# A minibinder on the strands and loops of CesT

Let's begin with the surface the binder covered on CesT, a Tir chaperone family protein. It was a patch of strands and loops, where aspartates and glutamates lay beside a proline, a tyrosine, leucines and arginines. Facing it was a helical minibinder of 77 residues.

The target: MKTFEDIRAHCQSRWSLKDDDPYLISFDLPVADGVRSQSLFLSELEIEDGRRCVRVSAPVAPLAGADPLRALRFNWEQRVGYLAANDLDGVAYLQLCENRPYNALDAGELDRVITELGALADRIAQVIAARLAEAQ

The starting binder: SWEDSAEVEARLLRRFEEVLEKLEKLDAGESSEELDDVEEEYEDVGREMRRHALNSRELRKVIRAIVRVIKKLKAAQ

Modelled complex:
């Protein structure tokens, strides 16, 4: 991938974009063998040396239902990806993210990041939902 | 950055709104600014937005408006 337009064109060929803005796209990914749908966002970042990268992010759960210390511990244990807090339409959300520089990214690798991140975000969301149900 | 993201967003929105105003004046024939100079300002603000990893709905709305006016101005050249 050389530009964010390359990323947009690739994603448009596979999914129906919901957001389609100059530096951000989004779509729904089928997960759990089509039982559920996971929102995914791809956005362009610029890092300190002027290189560009894409952040692939998947909202997991509202932050109010999550344990931030457990999320930080999860990040220590991860080999790829990280949990972060950021707003989704004015509501703080726990989001699963992965950043990739453009020069290390092709269409096959982008598809793998998208599908693996989406599936992991869904699994974390199910764990959080189960814990909240047990606490009742 | 450890800066407050709400303060950074508010600053970026003001800067983008200023860019949009300059473009609208160019479109109305009410400005002597160069389109290239206003586009460079737009790109500078966009770089700062991406360095702070901001992509709010409000930022995206003003950017869409800016891009629309730039396209109109370039088509008239």

Nothing was measured at the bench: the structures were predicted, and each effect was judged from the computed interface. Every mutant was built on, and compared with, the best design up to that point, which I'll call the template.

## Around the target's aspartates

Our first mutant combined M49F and R60H. The binder's M49, on helix 2, had rested against target Y23. Its R60, on helix 3, had formed salt bridges with target D19 and D21 while lying against D21 and L24. Predicted affinity was lower. The binder could not be placed reliably, and either edit may have been responsible.

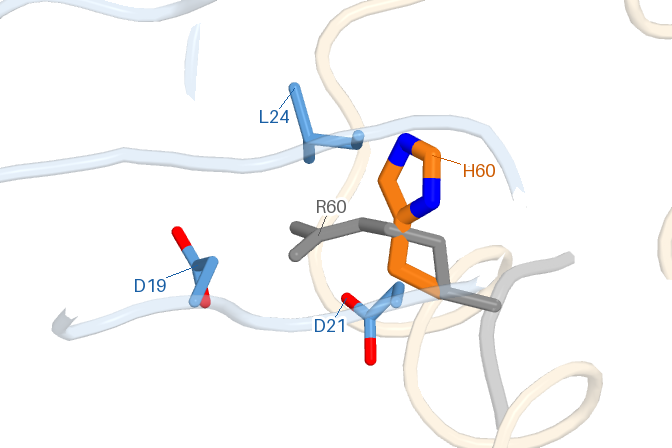
R60H beside target D19, D21 and L24, with the old side chain gray, the new one orange and target residues blue. Only one of the repeated predictions is pictured each time, with dashes for its possible hydrogen bonds; a bond that most other predictions lack is treated as absent in the text.

Next, R60K alone replaced that aspartate-bridging arginine with lysine. Computed binding went down sharply, and no trustworthy pose emerged. Lysine is also positive, so the site probably needed arginine's longer reach and broad guanidinium group, which can span neighboring carboxylates.

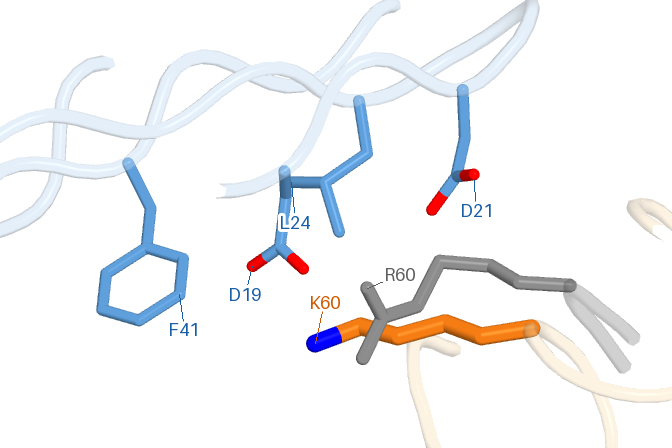
R60K with target D19, D21, L24 and F41.

R60Q offered the same aspartates a neutral amide. This was predicted to weaken binding greatly, again leaving the pose uncertain. Glutamine can donate hydrogen bonds, but those presumably could not stand in for the salt bridges.

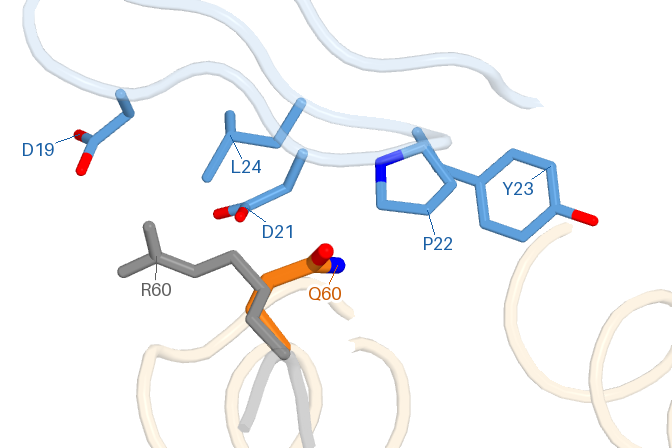
R60Q near target D19, D21, P22, Y23 and L24.

Now consider R47D with A53I. On helix 2, the binder's R47 had leaned on target E46, while its loop residue A53 had touched target L45 and made a backbone hydrogen bond to target R55. Predicted affinity fell steeply, with no dependable structure to inspect. Aspartate may have repelled E46, or branched isoleucine may have crowded the loop.

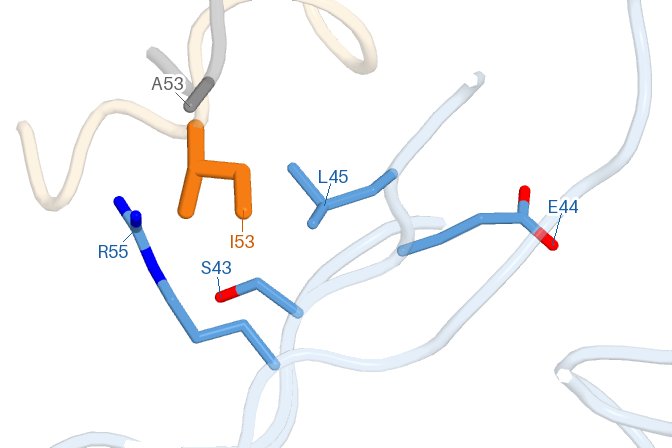
A53I beside target S43, E44, L45 and R55.

R57K changed another helix 3 arginine, this one paired with target D89. Computed binding was essentially unchanged, and the starting design remained the template. Lysine kept the salt bridge, suggesting that either positive side chain could serve here.

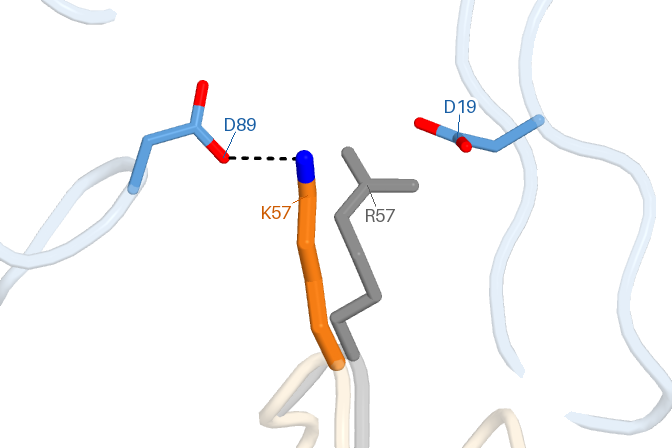
R57K with target D19 and D89.

## The binder's loop and its flanking helices

In the binder's loop, N55F replaced an asparagine that had touched target L24. The edit was predicted to strengthen binding, and this mutant became the template. The ring lay against target Y23, L24, S43 and L45. Covering that largely nonpolar patch apparently outweighed what the binder lost elsewhere: M49's contact with target Y23, and A53's hydrogen bond to target R55.

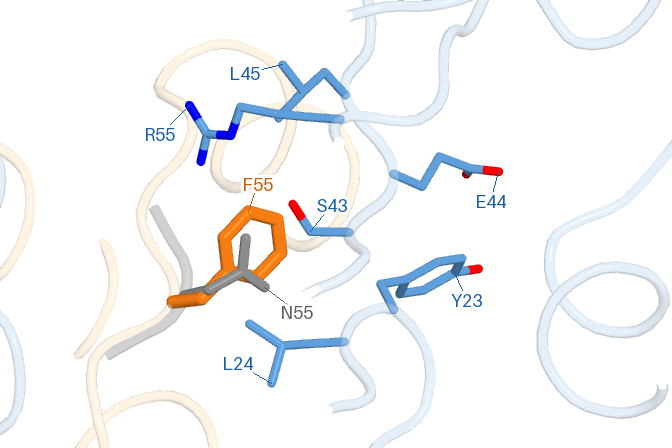
N55F among target Y23, L24, S43, E44, L45 and R55.

With F55 in place, R60P put proline where arginine had bridged target D19 and D21. Computed binding dropped a long way. Proline touched target D21 and Y23, but the salt bridges vanished and the binder shifted. Its F55 left target Y23 and S43, and its R50 approached the like-charged target R52. Beyond removing the charge, proline may have distorted helix 3.

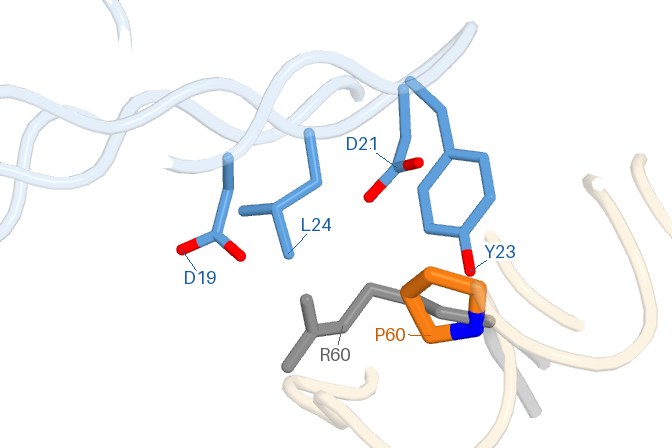
R60P with target D19, D21, Y23 and L24.

The next mutant joined E43A, at a helix 2 glutamate that had only grazed target Y23, with F55N, which took the ring off target Y23, L24, S43 and L45. The pair was predicted to diminish binding. A43 made no lasting contact, and N55 reached only L24, although the earlier contacts of binder M49 and A53 returned. Given what N55F had done alone, losing the ring was the likelier cause.

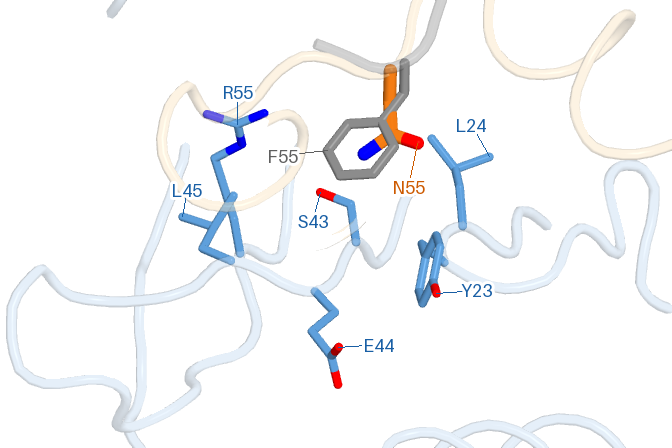
F55N among target Y23, L24, S43, E44, L45 and R55.

What about a hydrophobic residue in place of the arginine at target D19, D21 and L24? With R60L, predicted affinity was lower. Leucine still touched D21 but could form no salt bridge, which probably accounted for the loss. The contacts did not explain why it cost less than lysine had on the earlier template.

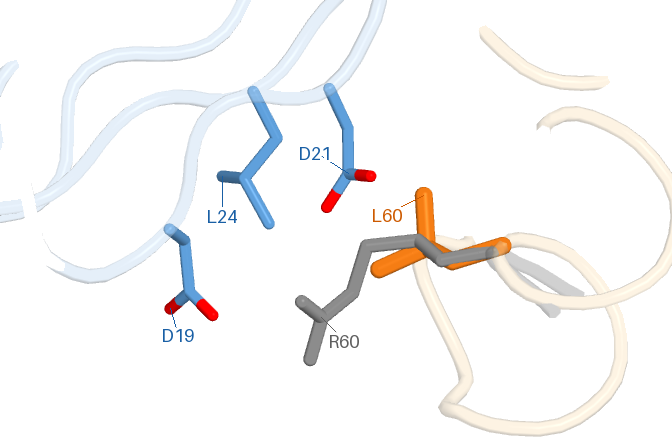
R60L beside target D19, D21 and L24.

R47N and R60N together put asparagines where binder arginines had met target E46 and the D19 and D21 pair. Computed binding went far down, and no reliable placement was found. Short, neutral side chains plausibly suited this acidic surface poorly, though the share due to R47N was unknown.

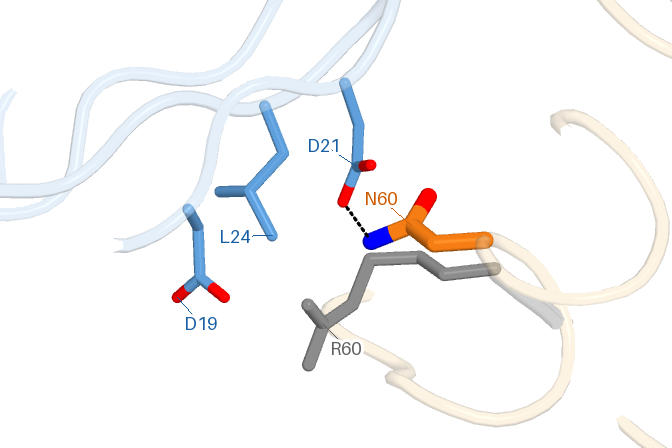
R60N beside target D19, D21 and L24.

Then came R47K, at the binder's contact with target E46, and F55L, at the ring covering target Y23, L24, S43 and L45. This mutant was predicted to weaken binding. K47 still met E46, but L55 retained only Y23 and L24. The binder's R60 also stopped lying against target D21, and its R50 drew near target R52. Leucine may have been too small for the patch, but neither edit was tested alone.

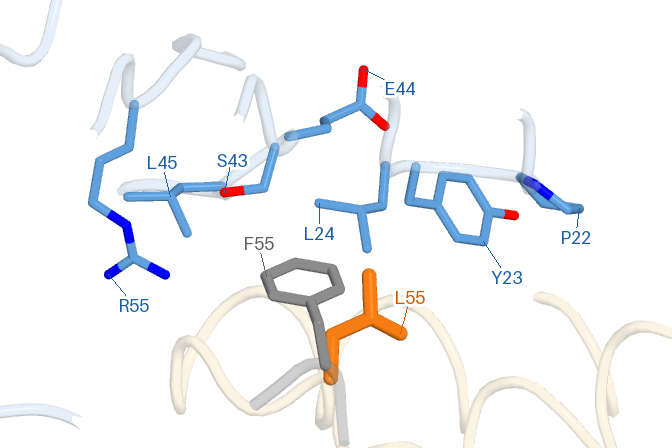
F55L with nearby target residues, including Y23, L24, S43 and L45.

A53Y enlarged a binder loop alanine that by now just brushed target L45 and R55. Alongside it, R64W replaced a helix 3 arginine paired with target D21. Predicted affinity was much lower, and the complex had no convincing arrangement. Crowding at the loop, a lost salt bridge, or both could have been to blame. The template still carried only N55F.

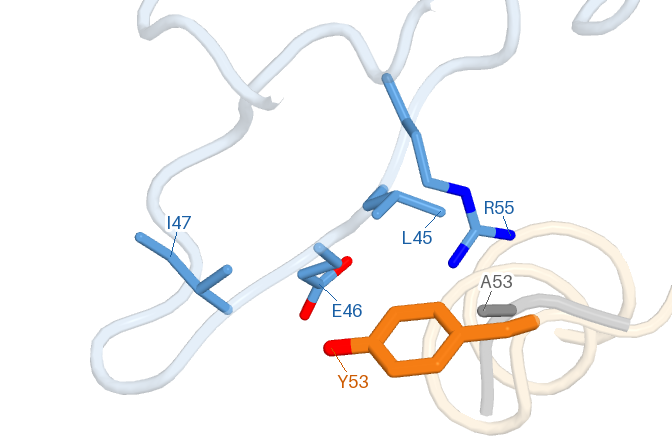
A53Y near target L45, E46, I47 and R55.

## Along the binder's helices

G46A added a methyl group to a helix 2 glycine that had made no consistent contact with the target. Computed binding went up, and the edit was carried forward. The alanine met target Y23, as did the binder's M49 once more. Binder R50 and R64 settled against target E46 and D21, respectively, although binder R51 lost its salt bridge to E46. The methyl probably filled a small gap, and alanine may also have steadied the helix.

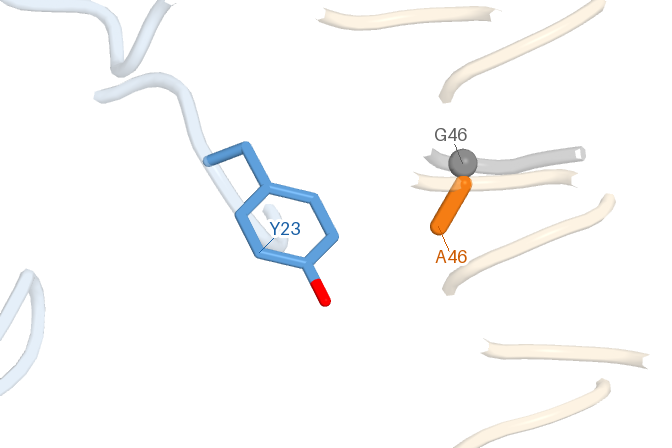
G46A beside target Y23.

Earlier on helix 2, E39D shortened a glutamate with no regular partner on the target. Predicted affinity stayed about level, so the template was unchanged. The aspartate found no partner either, which likely explained the indifference. Elsewhere, binder R57 gained a salt bridge to target D19, while binder M49 slipped off target Y23.

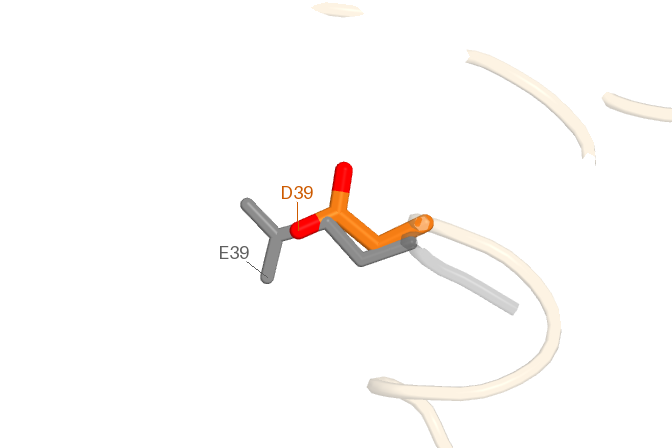
E39D, with no target residue close enough to be drawn.

On helix 3, I63V trimmed an isoleucine that had rested on target P22, and I66S replaced one that had no lasting target contact. Together they were predicted to boost binding, and both entered the template. V63 touched target P22 and Y23, while S66 stayed out of contact. The binder's Y42 gained a hydrogen bond to target Y23, although its R50 came close to the positive target R52. The smaller valine may have allowed a closer fit, but an indirect contribution from the serine could not be excluded.

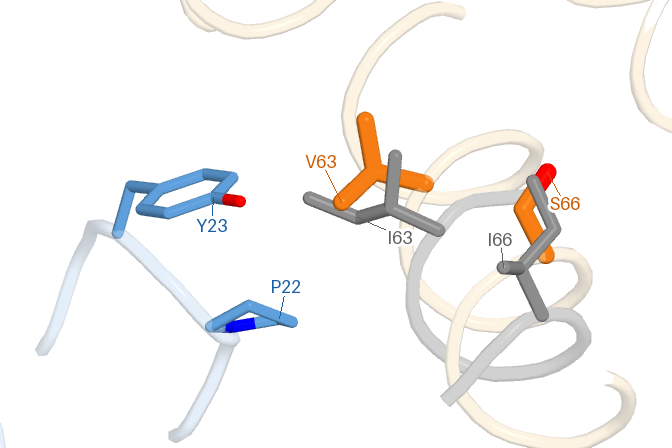
I63V and I66S with target P22 and Y23.

Over on helix 1, E24R reversed the charge of a binder residue that had not steadily engaged the target. Computed binding hardly moved, and the edit was not kept. The arginine also went unpartnered, presumably too far from the acidic patch to matter.

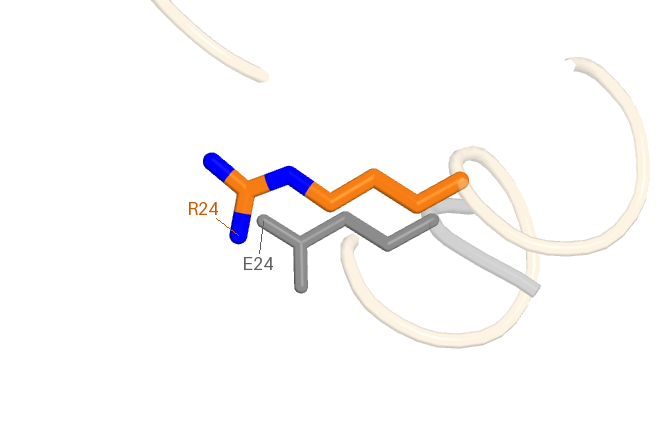
E24R, with no target residue near enough to be shown.

## The whole interface

The best design carried G46A, N55F, I63V and I66S. Its interface was confidently modelled, and its predicted affinity was far higher than that of the starting binder.

Its sequence: SWEDSAEVEARLLRRFEEVLEKLEKLDAGESSEELDDVEEEYEDVAREMRRHALFSRELRKVVRASVRVIKKLKAAQ

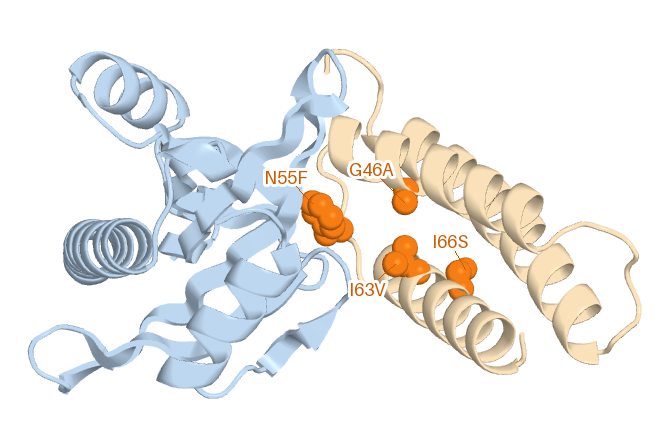
The final complex, with the target pale blue, the binder pale orange and side chains that differ from the start as orange spheres.

So what did this target want from a binder? The predictions favored positive side chains facing its acids, most clearly arginine at binder position 60, across target D19 and D21. The binder's R64 also paired with D21, and either arginine or lysine served at position 57, opposite target D89. Binder R47 and R51 lay against target E46. Binder R50, never edited, formed salt bridges with target E44 and E46 and a backbone hydrogen bond with E46.

Among those charges, the predictions favored a close fit around target Y23. That meant phenylalanine at binder position 55, reaching across to target L24 and L45, and alanine at 46. Valine at 63, tested only with serine at 66, also belonged to this cluster, as did the binder's Y42 and M49.

They disfavored every replacement tried for binder R60, even lysine, and the mutants with a smaller side chain in place of F55. On the less certain evidence of paired edits, they also argued against bulk at binder position 53 and against removing the positive charge at 47 or 64.